Side-chain substitutions in a minibinder against an archaeal nuclease domain

The target was an archaeal Phage-Barnase-EndoU-ColicinE5/D-RelE like nuclease 3 domain-containing protein.

Target sequence: MDVIIFEVNDKTGRKIRLTKRAWTHIREEHPEIVDPEEIAKVLKMPNKILSSDRDDSVGWYFLYKKERKEYLKVSAKYLNGEGFIITAHHTTKLQ

Starting binder sequence: MVTVKLREDVENNYTFAFVYDDGREIDVYVFPLSEPSEEILREAERLGEGLVERWRREARLAQ

A model of the two together, with the target as the first chain:
Amino acid sequence: MDVIIFEVNDKTGRKIRLTKRAWTHIREEHPEIVDPEEIAKVLKMPNKILSSDRDDSVGWYFLYKKERKEYLKVSAKYLNGEGFIITAHHTTKLQ
Amino acid sequence: MVTVKLREDVENNYTFAFVYDDGREIDVYVFPLSEPSEEILREAERLGEGLVERWRREARLAQ
Repeated sequence: MDVIIFEVNDKTGRKIRLTKRAWTHIREEHPEIVDPEEIAKVLKMPNKILSSDRDDSVGWYFLYKKERKEYLKVSAKYLNGEGFIITAHHTTKLQ
Repeated sequence: MVTVKLREDVENNYTFAFVYDDGREIDVYVFPLSEPSEEILREAERLGEGLVERWRREARLAQ
């Protein structure tokens, strides 16, 4: 059982959670992402939502960050109408 | 150079394959927990190399 950092409804109404395990991964790999609320904003107010071509139960949420000239991309795994965050990172690619 | 790290999620029965190019995470792939780690690494490396190759091609065309 993993600690839940937050649980929010995304733009489409799907409940998505950030676990401590995922947050630890994000902090280790992407030290510029310091505030979990920035991730929650991407889920609630994305510029775009896509699904992986390989696996349509993997969703991608993108929110453009003007100060970085990049998107913050959040990758989530969908389960039974809910989901959990796998990772987040900055990218210039909507893919 | 593409590299891959695996993280098991036993609770949800998955293995995540995090893909890096030159030390920067660029993608993640999801596999059943039951799939052998060597198979996951091979496939995730293949997918990551394909992605990087596509991005390099697109960047040249966008110049």

Nothing was measured in an assay, so all structures and effects on binding here are a model's predictions.

The first design carried p.Val30Glu in the binder's third strand and ranked far worse than the starting sequence, which was the initial baseline. Val30 had made a backbone hydrogen bond with target Arg54, and the variant could not be placed reliably on the target. Glutamate has the same backbone groups, so the likely trouble was its longer, charged side chain.

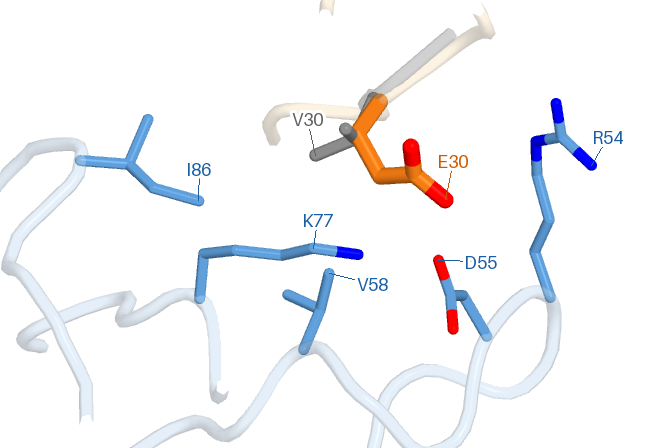
Binder p.Val30Glu near target Arg54, Asp55 and Lys77, with the old side chain gray, the new one orange and target residues blue. Throughout, dashed lines are the polar contacts of just the one model drawn; the text goes by what most predictions agree on, which may be fewer bonds.

Next, p.Trp55Ala and p.Glu58Asp in the binder's helix together reduced predicted binding. Trp55 had rested against target Lys93 and Gln95, and both original residues had hydrogen-bonded to Gln95. Ala55 only grazed Lys93, while Asp58 held no lasting contact. The shorter side chains apparently lacked the reach, though their separate costs were unknown.

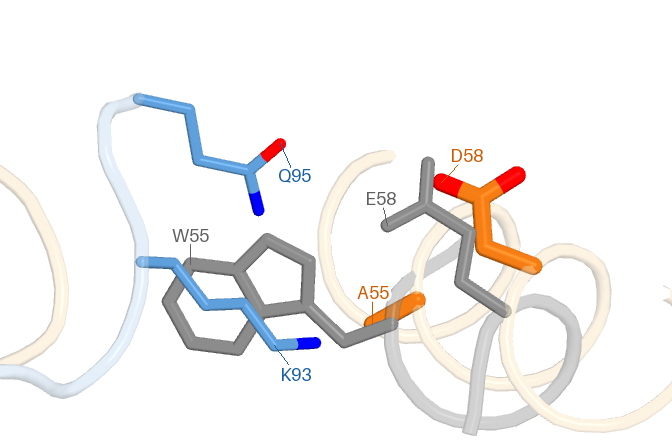
Binder p.Trp55Ala and p.Glu58Asp beside target Lys93 and Gln95.

With p.Asn12Thr in a binder loop, the design ranked better and became the baseline. Both side chains lay against target Phe84, and threonine's methyl group may have suited that ring better than an amide did. Binder Glu11 also came close to the like-charged target Asp2, which hardly explained a gain.

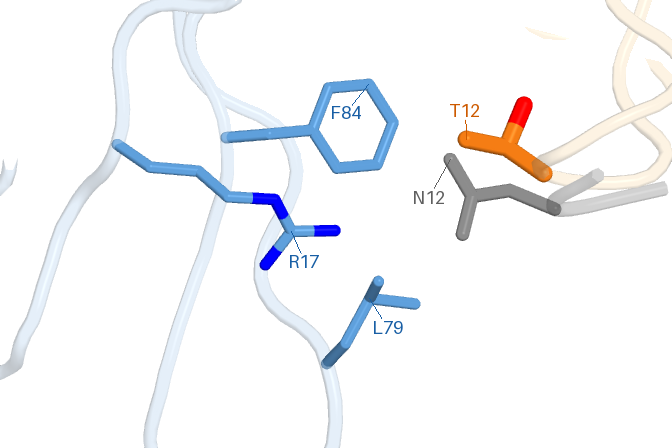
Binder p.Asn12Thr near target Arg17, Leu79 and Phe84.

Combining p.Tyr14Lys in the second strand with p.Leu47Ser in the helix gave a design that ranked far lower. Tyr14 had leaned on target Lys77 and Leu47 on target Arg54, but now no dependable complex emerged. A lysine facing a lysine could be repelled, and serine offered little packing surface, so either substitution might have been responsible.

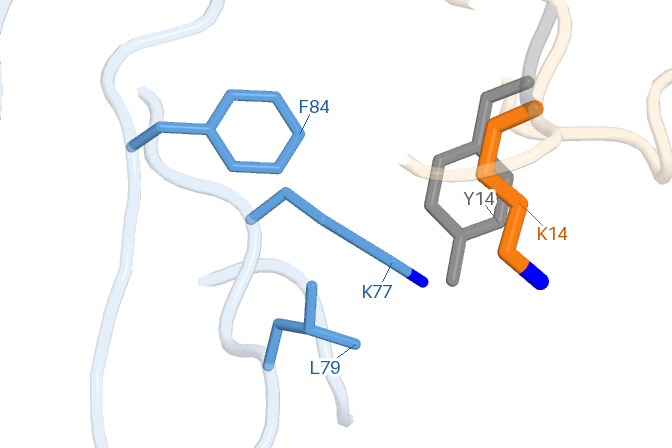
Binder p.Tyr14Lys near target Lys77, Leu79 and Phe84.

The helix substitution p.Arg54Met left predicted binding essentially unchanged and was not kept. The binder's own Arg54 had hydrogen-bonded to target Gln95, which methionine only brushed. That bond therefore seemed to contribute little.

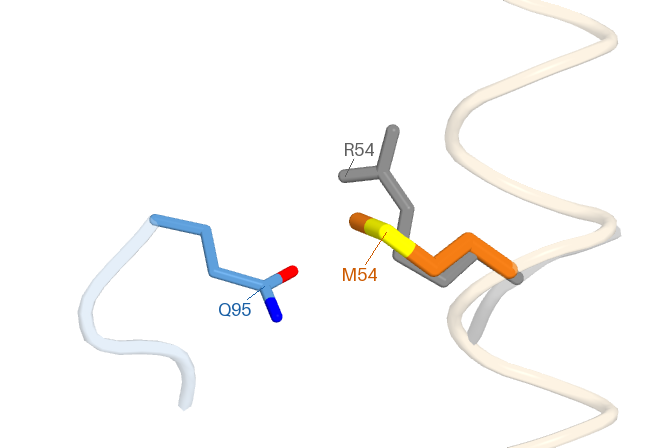
Binder p.Arg54Met beside target Gln95.

In the third strand, p.Phe31Leu was expected to hurt greatly. Phe31 made only marginal contact with target Arg54 in the baseline, yet the leucine variant had no reliable placement. The contacts did not explain this, although the ring may have supported the binder's own fold.

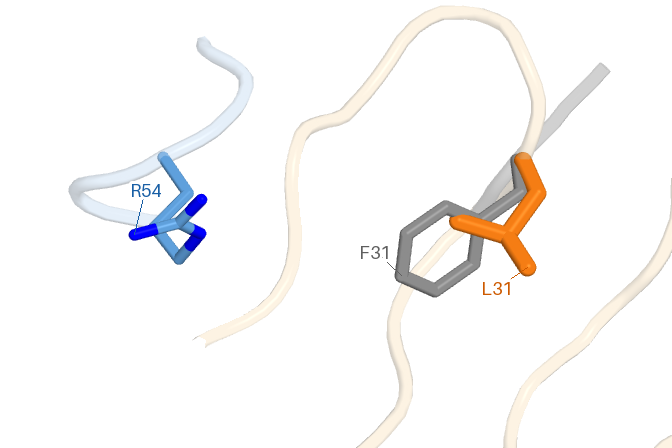
Binder p.Phe31Leu beside target Arg54.

A design with p.Val28Thr, on the same strand, ranked lower. Valine had packed against target Ile86 and Thr87, whereas threonine retained only Ile86. The two side chains are similar in shape, so exchanging a methyl for a hydroxyl probably weakened a nonpolar fit.

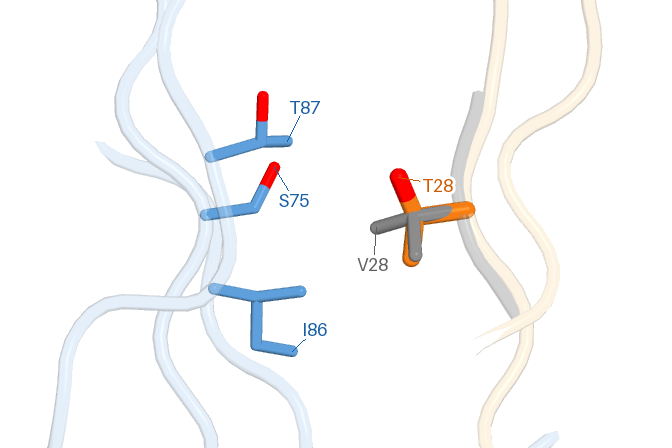
Binder p.Val28Thr near target Ser75, Ile86 and Thr87.

Predicted binding was sharply reduced by p.Asp9Ser in the first strand. Asp9 had lain against target Arg21 and formed a salt bridge with it, and with serine the model found no convincing complex. A small neutral side chain presumably could not replace that charge pairing.

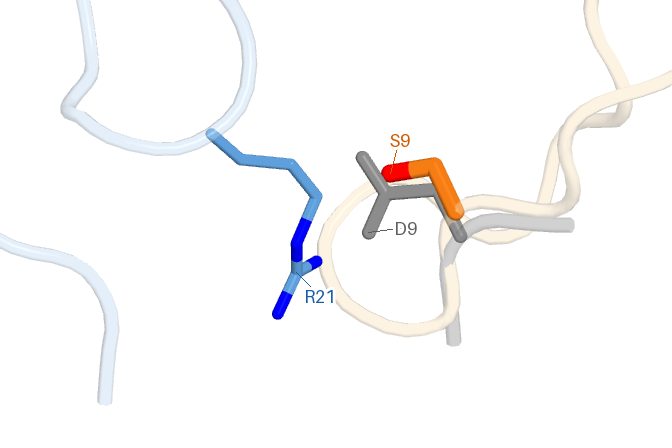
Binder p.Asp9Ser near target Arg21, with the variant laid onto the baseline's pose.

The reversion p.Thr12Asn, together with p.Asp27Pro in the third strand, ranked far worse. Thr12 had contacted target Phe84, and Asp27 had skimmed target Trp60, Lys73 and His89. The variant's binding position was uncertain. Asparagine had already ranked below threonine, and proline, which lacks a backbone amide hydrogen, may have added to the loss by disturbing the strand.

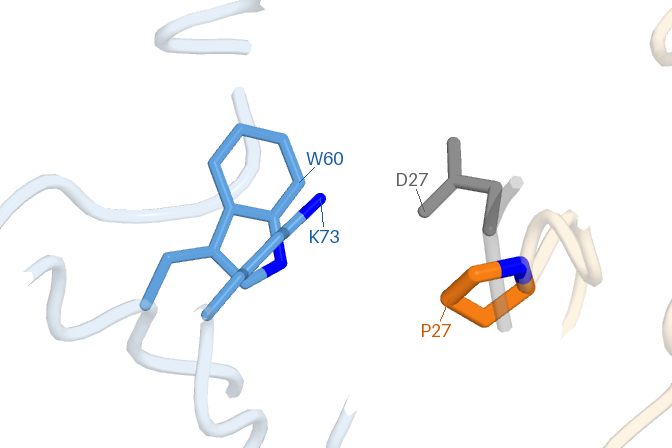
Binder p.Asp27Pro near target Trp60 and Lys73, with the variant laid onto the baseline's pose.

Pairing p.Asp9Glu with the third-strand substitution p.Glu25Gln was expected to hurt. Glu9 kept its charge but lost the salt bridge, only grazing target Arg21 and Phe84. Binder Glu25 had hydrogen-bonded to target His25, His30 and Thr87, with a backbone bond to His89, and glutamine kept all these bonds except the one to His25. Length at position 9 and charge at position 25 could both have mattered.

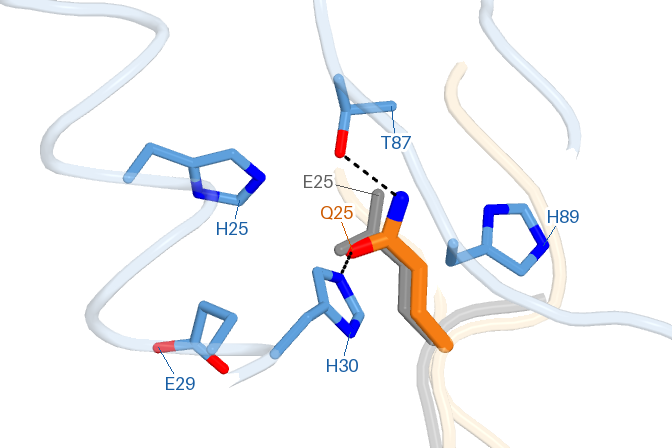
Binder p.Glu25Gln among target His25, His30, Thr87 and His89.

The design bearing p.Phe16Tyr in the second strand ranked worse. Either ring packed against target Phe84 and Ile86, so the contacts gave no clear reason. The added hydroxyl may have been poorly accommodated on this hydrophobic patch.

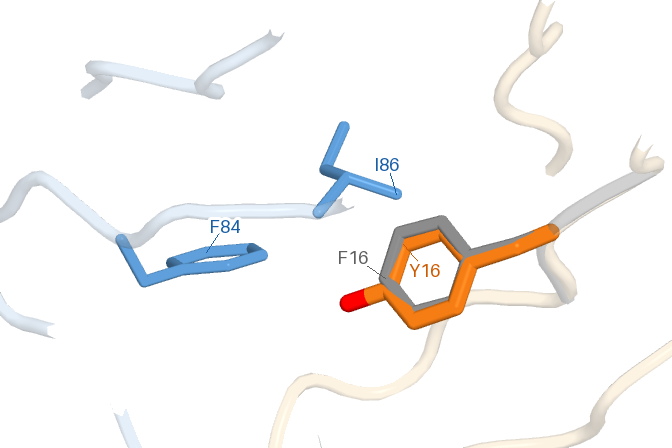
Binder p.Phe16Tyr beside target Phe84 and Ile86.

With p.Glu25Tyr the design ranked about level, and the baseline stood. Tyrosine gave up glutamate's hydrogen bonds but lay against target His30, Thr87 and His89. Elsewhere, binder Tyr20 stopped packing against target Glu29, binder Arg24 lost its salt bridge to target Glu70, and binder Glu11 no longer sat near target Asp2. Ring packing and relieved repulsion may have offset the losses.

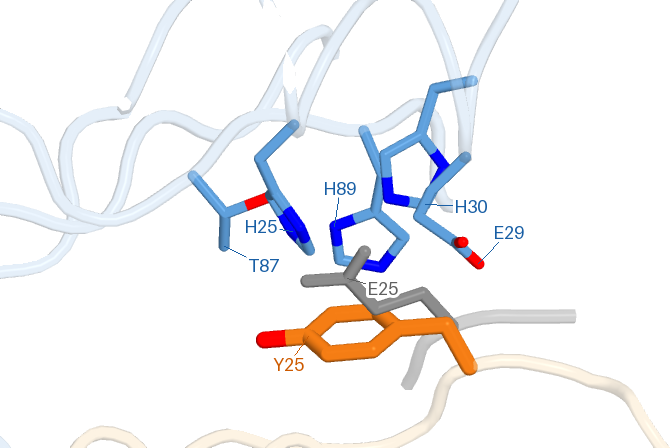
Binder p.Glu25Tyr among target His25, His30, Thr87 and His89.

At the same position, p.Glu25Lys ranked far lower. Where glutamate had held a network of hydrogen bonds, lysine yielded no trustworthy arrangement. Since neutral tyrosine was tolerated, the positive charge seemed a likelier cause than the missing bonds alone.

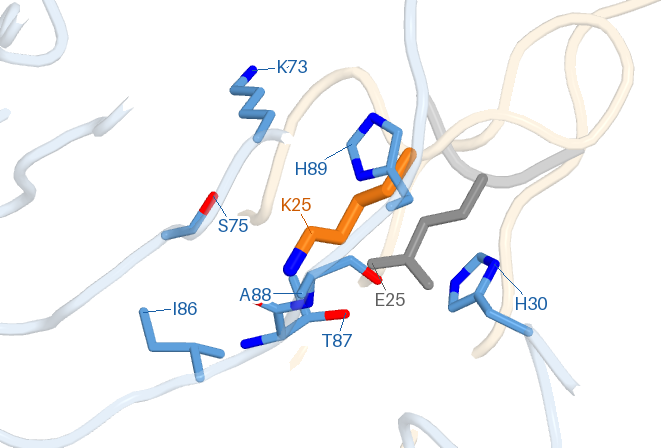
Binder p.Glu25Lys near target His30, Lys73, Thr87 and His89, with the variant laid onto the baseline's pose.

Two methionines, introduced by p.Val28Met and p.Leu47Met, reduced predicted binding. Position 28 still met target Ile86 and Thr87, and position 47 still met target Arg54, but binder Tyr29 lost its contact with that arginine. The flexible side chains may have fitted less snugly, though neither was tested alone.

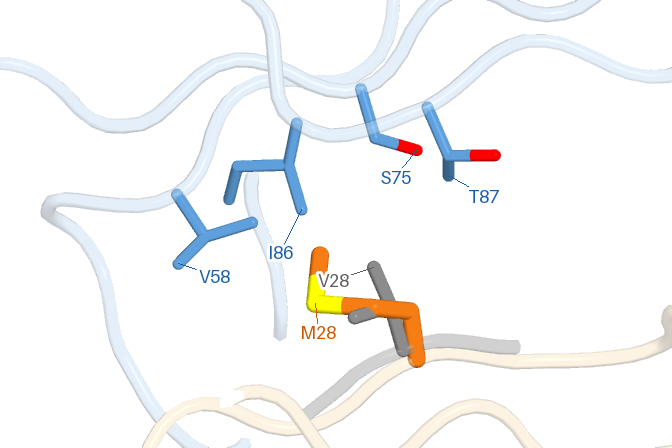
Binder p.Val28Met near target Val58, Ser75, Ile86 and Thr87.

A design combining p.Tyr14Ala and p.Glu25Asp ranked much worse. Alanine lost the tyrosine's contact with target Lys77 and found no steady replacement. Asp25 kept the bonds to target His30 and His89, lost those to His25 and Thr87, and sat near the negative target Glu29. Binder Tyr29 also lost contact with target Arg54. Both designs that removed Tyr14 thus fell far, but each carried a second substitution.

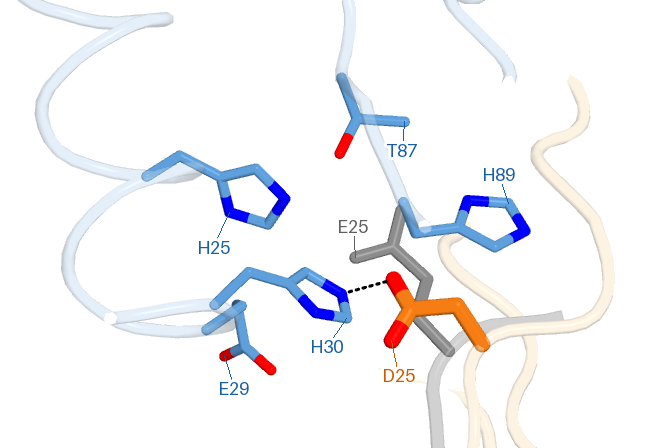
Binder p.Glu25Asp among target His25, Glu29, His30, Thr87 and His89.

The first-strand charge reversal p.Arg7Glu improved predicted binding and joined Thr12 in the baseline. Arg7 had touched and hydrogen-bonded to target His25, whereas Glu7 lay against target Arg21 in a salt bridge. Binder Phe16 also gained contact with Arg21, and the like-charge approach of binder Glu11 to target Asp2 disappeared. A second acid alongside binder Asp9 plausibly suited this arginine better than another positive charge.

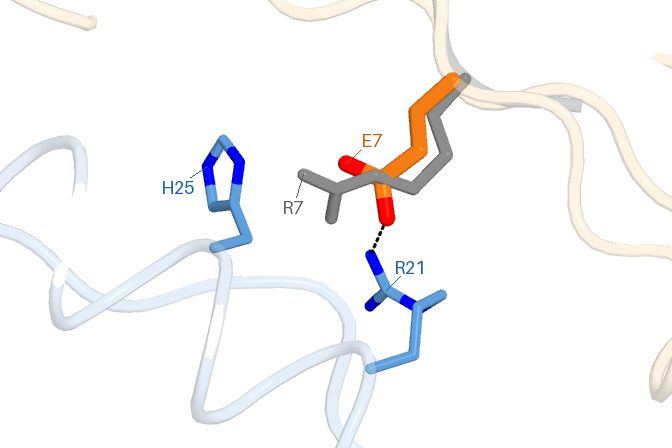
Binder p.Arg7Glu beside target Arg21 and His25.

Adding p.Glu11Tyr in the loop and p.Leu47Asp in the helix ranked higher, and both were carried forward. Glu11 had touched target Met1 and hydrogen-bonded to its backbone, while tyrosine packed against both Met1 and Asp2. Asp47 replaced leucine's packing against target Arg54 with a salt bridge, and binder Glu43 gained one to the same arginine. Charges seemed better matched at both sites, but the credit could not be divided.

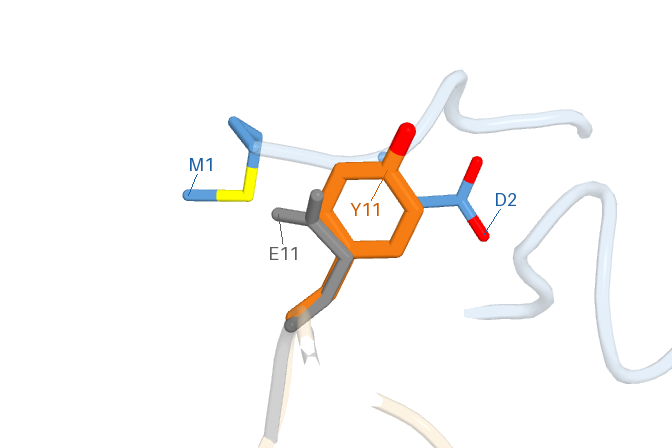
Binder p.Glu11Tyr beside target Met1 and Asp2.

Against this baseline, p.Phe18Leu in the second strand ranked far worse. Phe18 had rested on target His25, Ile86 and Thr87, and the leucine variant could not be positioned with confidence. Hydrophobicity alone was apparently insufficient without the broad, flat ring.

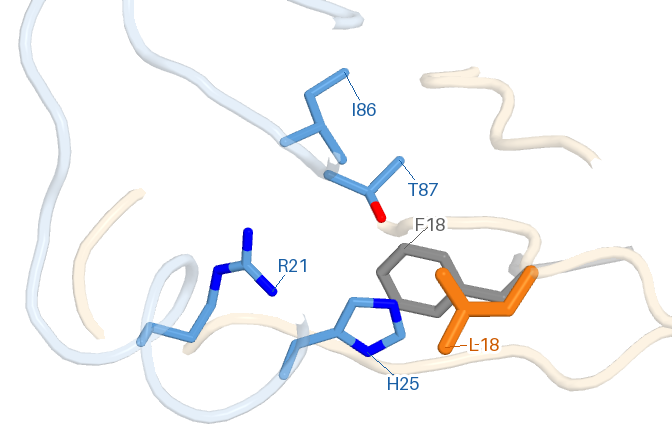
Binder p.Phe18Leu near target His25, Ile86 and Thr87, with the variant laid onto the baseline's pose.

The best design overall carried p.Arg7Glu, p.Glu11Tyr, p.Asn12Thr and p.Leu47Asp. It ranked far better than the start, and its interface was predicted with confidence.

Final binder sequence: MVTVKLEEDVYTNYTFAFVYDDGREIDVYVFPLSEPSEEILREAERDGEGLVERWRREARLAQ

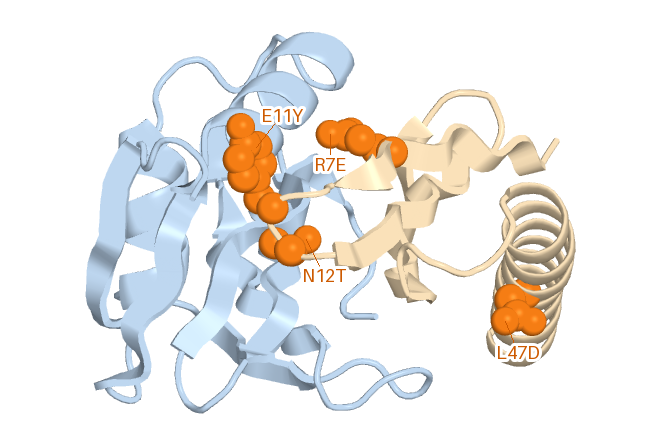
The whole final complex, with the target pale blue, the binder pale orange and the side chains that differ from the start as orange spheres.

The predictions favored a nonpolar center on the binder's strands, with Phe16, Phe18 and Val28 covering target Phe84, Ile86 and Thr87, and Thr12 and Tyr14 also meeting Phe84. Around it they favored acids facing the target's arginines: Glu7 and Asp9 at Arg21, and Glu43 and Asp47 at Arg54. Asp47 was assessed only together with Tyr11, which covered the target's N-terminus. Binder position 25 accepted either glutamate or tyrosine among the target's histidines, and Trp55 with Glu58 was preferred to a shorter pair near target Gln95.

The predictions argued against lysine at binder position 25, glutamate at 30, serine at 9, added hydroxyls at 16 or 28, and leucine for phenylalanine at 18 or 31. Less directly, paired substitutions counted against removing Tyr14, putting proline at 27, or placing methionines at 28 and 47.